Q: A lone tryptophan sits on a strand of the target, a HicB family antitoxin of a type II toxin-antitoxin system from a Candidatus Woesearchaeota archaeon. How does this 86-residue minibinder meet the surface around it?

Target: MAKELILTVIVKKEQGGYSSWCPELDVASQGDSVEEAKINLKEAVECHVETMVEQGDIDLLLDMLGITKEQLKKKFIIPESFSGTFDIALSI

Starting design: ESVLARFMIELQRRLGMPAVELYRELREFIVDIHKFINEAKKRLREAAERGSEEEVERIKEEATEEIARRMRAELAEVKRRRAAAQ

In silico complex, binder last:
Amino acid sequence: MAKELILTVIVKKEQGGYSSWCPELDVASQGDSVEEAKINLKEAVECHVETMVEQGDIDLLLDMLGITKEQLKKKFIIPESFSGTFDIALSI
Amino acid sequence: ESVLARFMIELQRRLGMPAVELYRELREFIVDIHKFINEAKKRLREAAERGSEEEVERIKEEATEEIARRMRAELAEVKRRRAAAQ
Repeated sequence: MAKELILTVIVKKEQGGYSSWCPELDVASQGDSVEEAKINLKEAVECHVETMVEQGDIDLLLDMLGITKEQLKKKFIIPESFSGTFDIALSI
Repeated sequence: ESVLARFMIELQRRLGMPAVELYRELREFIVDIHKFINEAKKRLREAAERGSEEEVERIKEEATEEIARRMRAELAEVKRRRAAAQ
């Protein structure tokens, strides 16, 4: 049965390209465009997760995702994340 | 981003390697670094609960130095393997 793991991608414009980062699993890649950096990241994350499972690094995987073993058995696995905004006052 | 993430990006750029190949080749190093960080976090939490500022700072310094040492060693090893393969 196929499972879907929902993860975060952060892409930054850098000198000469883009970097990409998956904060939940601490995997990073790069590319010459936003889309390339995302695709390369996705491939690396998929391989890394599969290898961690195959090599029995399940406890580390669960810890990094912030989920339980029971949650890993579900078809859709969504690590909890929170985002928001705040403002600051600037004197310029 | 983490120090390890930046290290992996720079390796990809310096060596011209796809991320998937590096994460496969360096799998044990990456897993070991994360396990080391988790253990260091546990030690820091315990030292903080004891109220020992001295231990907290010592653990931070030792962990930072050890991570840097492991990254330098891994870079050297990757370079050696690639030179031998040519």

A: Its N-terminus lies by that tryptophan, W21, its first helix crosses the target's strands, and its second runs mainly along the target's helices. Every structure and binding effect described here is computed, not measured.

Q: In the binder's first helix, R13 forms a salt bridge with target E14 and touches Q30. Does R to W at position 13 give tighter binding?

A: Yes, it is predicted to bind more tightly, and this mutant becomes the working design. The ring lies against E14 and Q30 and hydrogen-bonds to Q30, while binder I9 gains contact with target S19. Covering the strands probably outweighs the lost charge pair.

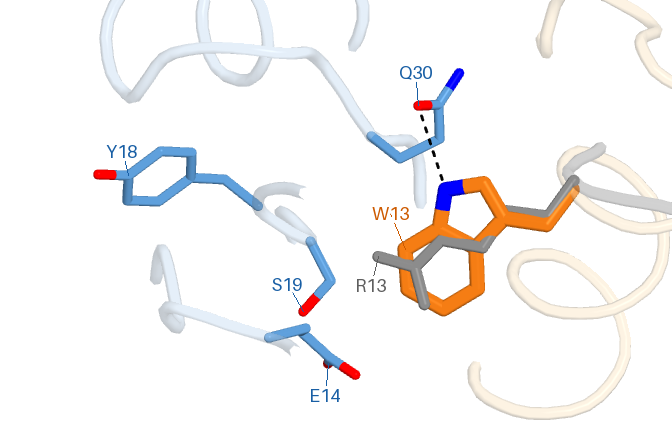
R to W at position 13 near target E14 and Q30, with the old side chain gray, the new one orange and target residues blue. The close-ups each come from a single predicted structure, whose polar contacts are dashed; only those that persist from model to model count as bonds in the text.

Q: Binder E1 rests on target W21, near the like-charged E14. If I introduce E to S at position 1, does binding go down?

A: Yes, predicted binding drops sharply. Serine still touches W21, but binder I9 loses target S19 and W13 loses its hydrogen bond. The longer glutamate may help seat the first helix, despite the nearby negative charge.

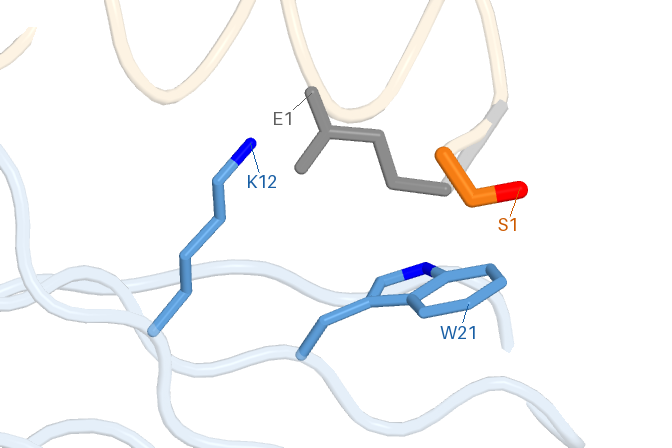
E to S at position 1, with target K12 and W21.

Q: In the second helix, binder I30 only grazes target H48. Would I to Y at position 30 be an upgrade?

A: Yes, a predicted upgrade, and it joins W13 in the working design. Tyrosine contacts target H48, M52 and M64 and hydrogen-bonds to the backbone of L25. It appears to fill a largely nonpolar hollow that isoleucine cannot span.

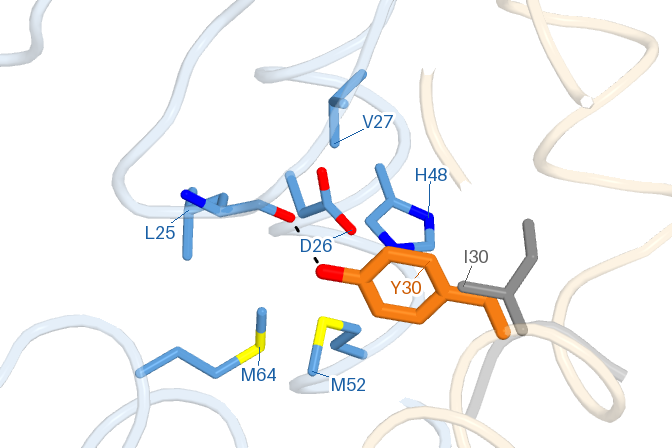
I to Y at position 30, with target L25, H48, M52 and M64.

Q: Binder R27 touches target T51 and Q55 and pairs with D57. What is the effect of R to F at position 27?

A: Neutral, as modelled, so arginine stays. Phenylalanine meets target H48, T51, M52 and G56, and binder K35 takes over the salt bridge. However, binder Y23 loses H48 and Y30 loses M52, so gains and losses seem to cancel.

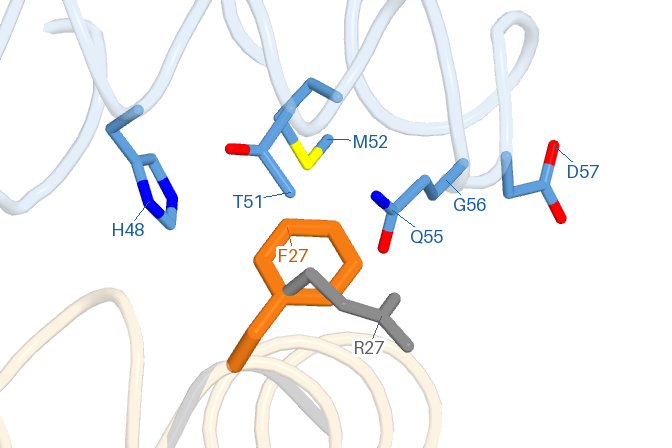
R to F at position 27, with target H48, T51, M52 and D57.

Q: Binder S2 hydrogen-bonds to target D26. How would you classify binding after S to L at position 2?

A: Greatly decreased, in the prediction. Leucine cannot make that bond and leans on target W21, while binder E1 loses W21 and its salt bridge to K12. The small hydroxyl probably anchors the N-terminus.

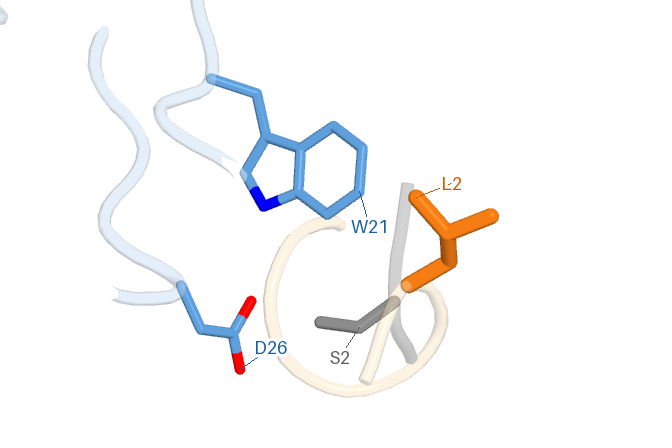
S to L at position 2, with target W21 and D26.

Q: In the working design, E1 pairs with target K12 besides lying on W21 near E14. Would E to W at position 1 mature affinity?

A: No, it erodes predicted affinity. Tryptophan spreads over target I10, V11, K12, S19, S20 and W21, but gives up the salt bridge. Like serine, it lacks a negative charge, which may matter more here than extra surface.

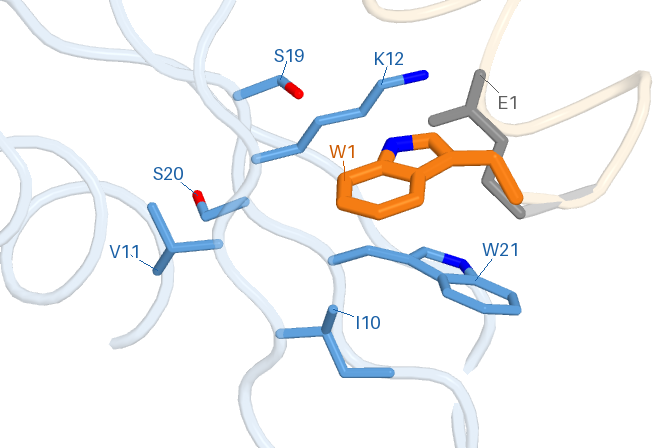
E to W at position 1, with target I10, K12, S19 and W21.

Q: Binder Y23 sits against target V27 and H48 and hydrogen-bonds to the backbone of A28. Does Y to W at position 23 bind more tightly?

A: No, far less tightly, by prediction. The larger ring keeps V27 but shifts to target A44 and C47, losing H48 and the backbone bond. Tyrosine's hydroxyl likely fixes the ring in place.

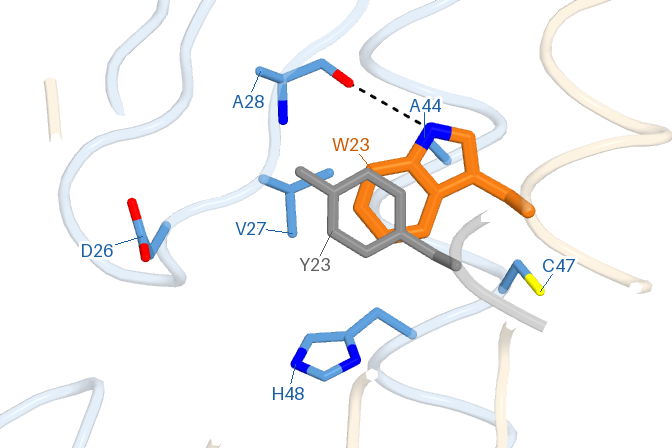
Y to W at position 23, with target V27, A28, A44, C47 and H48.

Q: Binder I9 rests against target S19 and A28. With I to N at position 9, does binding go down?

A: Yes, it is expected to fall steeply. No reliable bound arrangement emerges, so the new contacts are unknown. A polar amide may be a poor cover for this patch of strand.

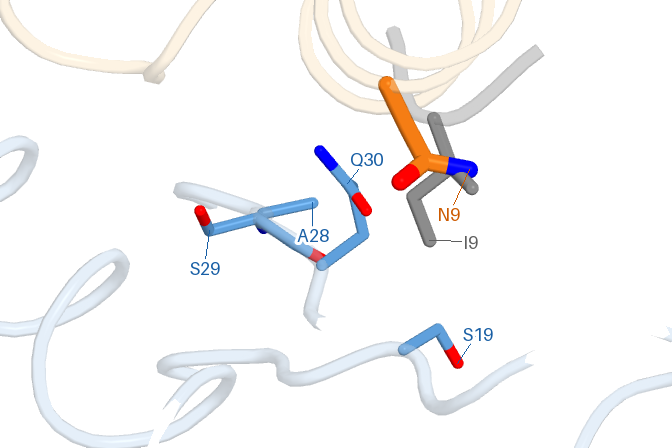
I to N at position 9, with target S19 and A28.

Q: Binder Y30 bonds to the target's L25 backbone and touches H48, M52 and M64. Would Y to S at position 30 be an upgrade?

A: No, a large predicted downgrade. Serine hardly reaches H48 and loses the rest. A hydroxyl apparently does little on so short a side chain.

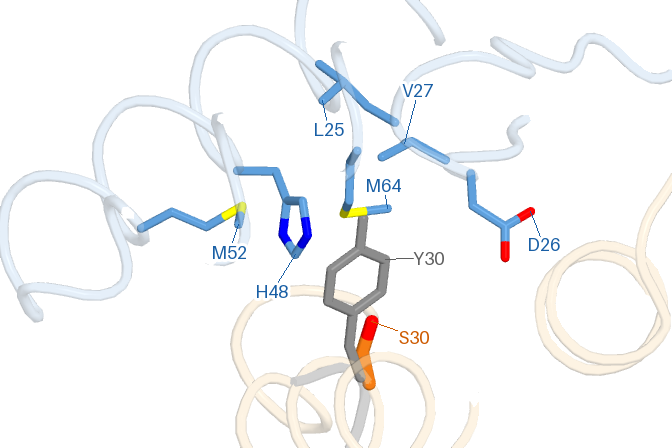
Y to S at position 30, with target L25, H48, M52 and M64.

Q: What is the effect of Y to F at position 23, where the binder's tyrosine meets target V27, H48 and the A28 backbone?

A: Strongly negative in the model. Only the hydroxyl is removed, yet the ring loses the A28 bond and H48, moving to A44 and C47 as tryptophan does. That supports the hydroxyl as an anchor.

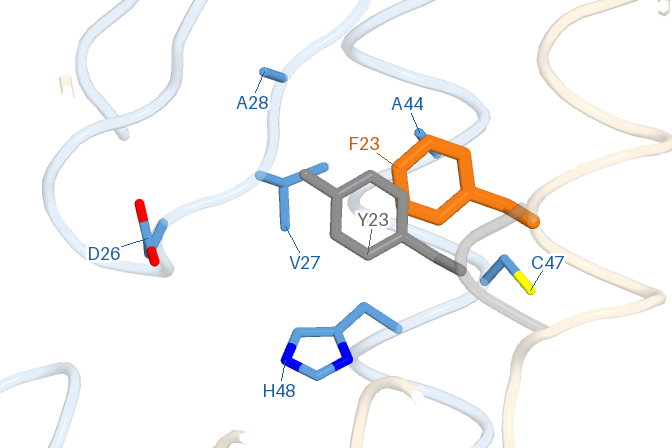
Y to F at position 23, with target V27, A28, A44, C47 and H48.

Q: Binder H34 hydrogen-bonds to target D26 and nestles against L60 and M64. How would you classify H to K at position 34?

A: Predicted binding is much decreased. Lysine forms a salt bridge with D26 and keeps L60 and M64, though binder Y30 loses target M52. The contacts explain little of so large a drop; perhaps a compact ring fits better than a flexible, charged chain.

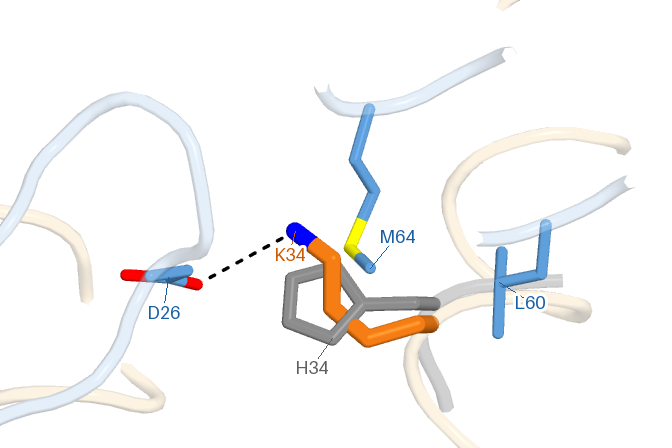
H to K at position 34, with target D26, L60 and M64.

Q: Binder N38 hydrogen-bonds to target D63. Would N to Q at position 38 mature affinity?

A: No, computed affinity stays about flat, and asparagine is kept. Glutamine touches D63 without the bond, and binder K35 gains target L60. This edge of the interface seems tolerant.

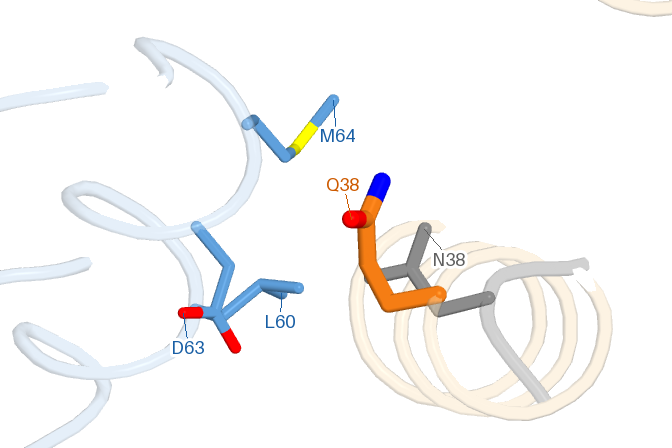
N to Q at position 38, with target L60 and D63.

Q: Does Y to K at position 30 bind more tightly than the tyrosine, which links target L25, H48, M52 and M64?

A: No, it is predicted to bind much less tightly. Lysine hydrogen-bonds to both the L25 backbone and H48 and touches D26, but loses the methionines. Hydrogen bonds evidently cannot replace the ring's nonpolar contact.

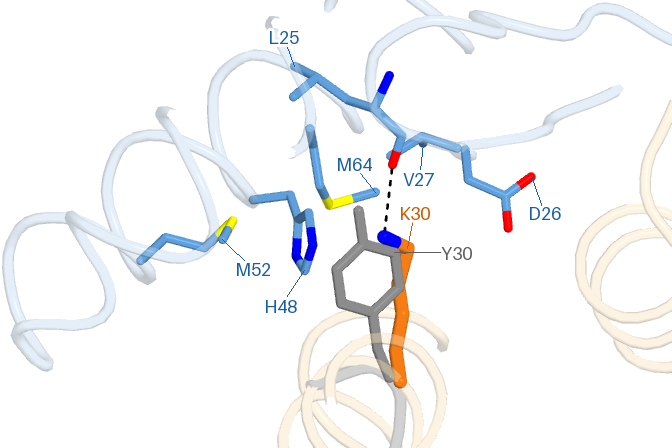
Y to K at position 30, with target L25, D26, H48, M52 and M64.

Q: If I introduce S to V at position 2, where the binder's serine bonds to target D26, does binding go down?

A: Yes, the modelled drop is large. Like leucine, valine trades D26 for W21, and binder E1 loses its contacts. Since a smaller nonpolar residue also fares badly, the missing hydroxyl is the likely cause.

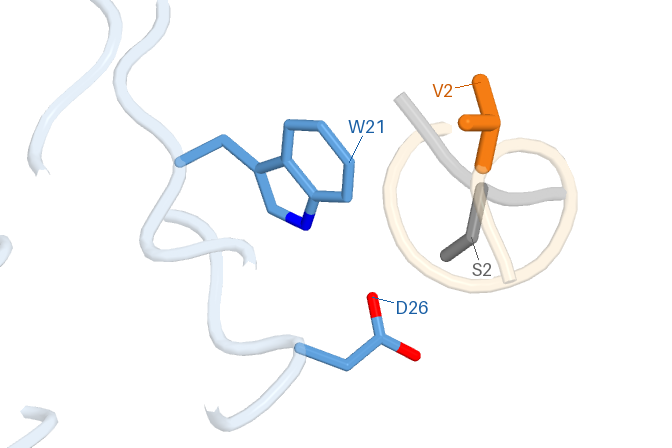
S to V at position 2, with target W21 and D26.

Q: Binder A5 touches target W21. Suppose someone swaps in A to P at position 5. Is that an upgrade?

A: No, a severe downgrade is predicted. Proline touches W21 and D26, but binder I9 loses target S19. Its rigid ring may distort the start of the first helix.

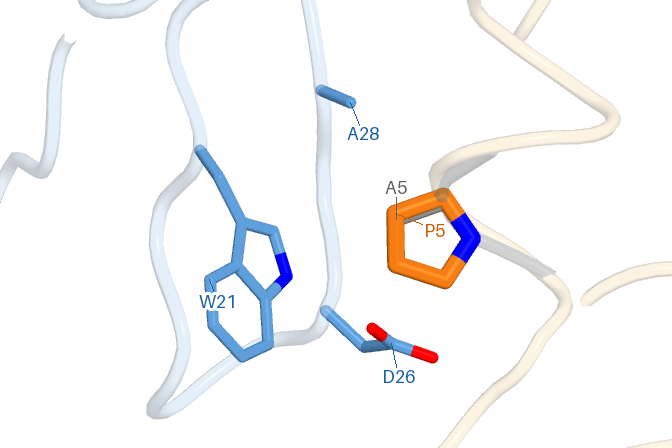
A to P at position 5, with target W21 and D26.

Q: Binder V20 fits against target E43, A44 and C47. What is the effect of V to P at position 20?

A: Negative, as computed. Proline touches the same residues, so the contacts do not explain it. It may strain the second helix or fit less snugly.

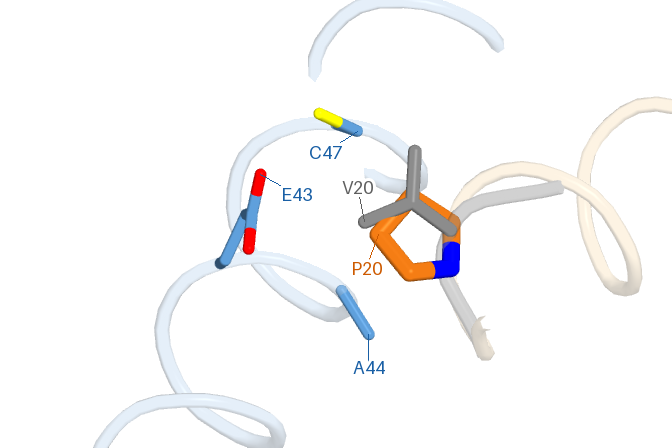
V to P at position 20, with target E43, A44 and C47.

Q: How would you classify Y to E at position 30, replacing the ring that meets target L25, H48, M52 and M64?

A: Heavily decreased, by prediction. Glutamate hydrogen-bonds to H48 but loses L25 and both methionines. This hollow seems to suit neither charge.

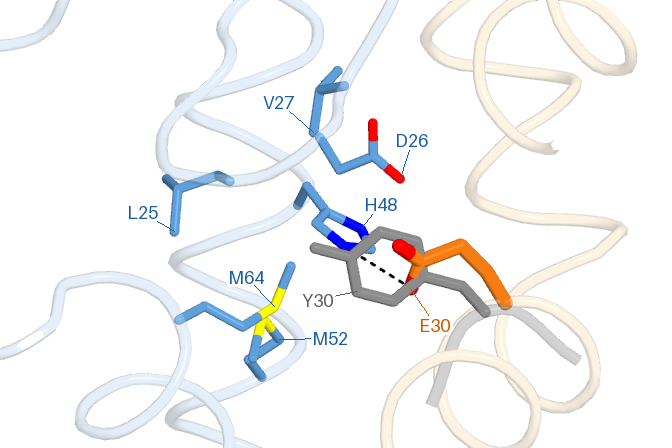
Y to E at position 30, with target L25, H48, M52 and M64.

Q: Would V to Q at position 20, where the binder's valine touches target E43, A44 and C47, mature affinity?

A: No, it badly erodes expected affinity. Glutamine keeps only E43, while binder Y23 loses target H48 and R27 loses Q55 and D57. Together with proline, this suggests the spot needs a compact nonpolar residue that leaves the helix undisturbed.

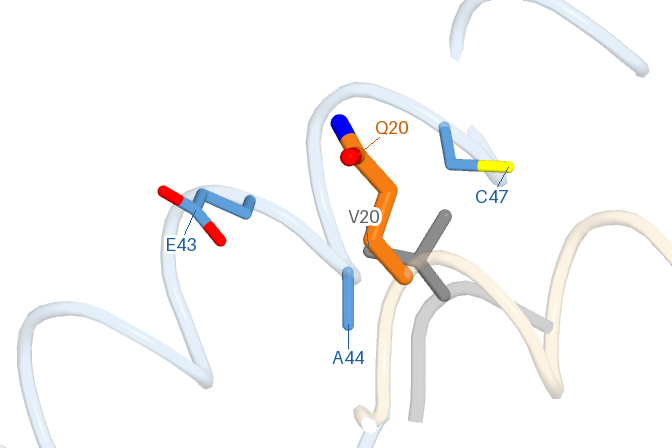
V to Q at position 20, with target E43, A44 and C47.

Q: Does Y to A at position 30 bind more tightly than the tyrosine reaching target L25, H48, M52 and M64?

A: No, far less tightly in the prediction. Alanine makes no lasting contact with the target, presumably leaving the hollow empty.

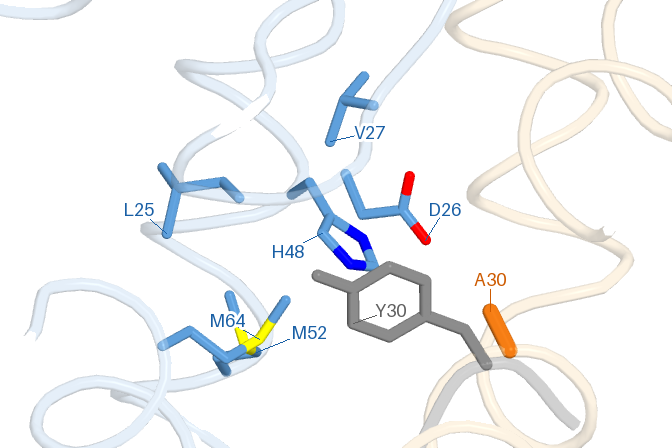
Y to A at position 30, with target L25, H48, M52 and M64.

Q: Which design comes out best overall?

A: The one combining R to W at position 13 with I to Y at position 30. It is predicted to bind far better than the start, with a confidently modelled interface.

Final design: ESVLARFMIELQWRLGMPAVELYRELREFYVDIHKFINEAKKRLREAAERGSEEEVERIKEEATEEIARRMRAELAEVKRRRAAAQ

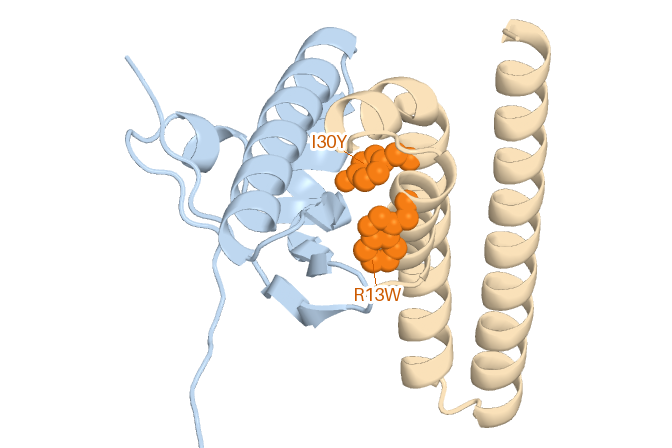
The final complex, with the target pale blue, the binder pale orange and the side chains that differ from the start as orange spheres.

Q: What does this target want from a binder?

A: The predictions favor aromatic side chains at binder positions 13, 23 and 30: tryptophan over target E14 and Q30, one tyrosine bonding to the A28 backbone, and another reaching the L25 backbone past H48, M52 and M64. They favor nonpolar I9 and V20 for close fits, S2 and H34 to hydrogen-bond with target D26, and E1 beside target K12. Positions 27 and 38 each tolerate the one alternative tried.

They argue against small or charged residues at 30, losing the hydroxyl at 2 or 23, amides at 9 or 20, lysine at 34, and proline at 5 or 20. Extra contact or a new salt bridge is not enough to improve predicted binding when it displaces a side chain that already fits.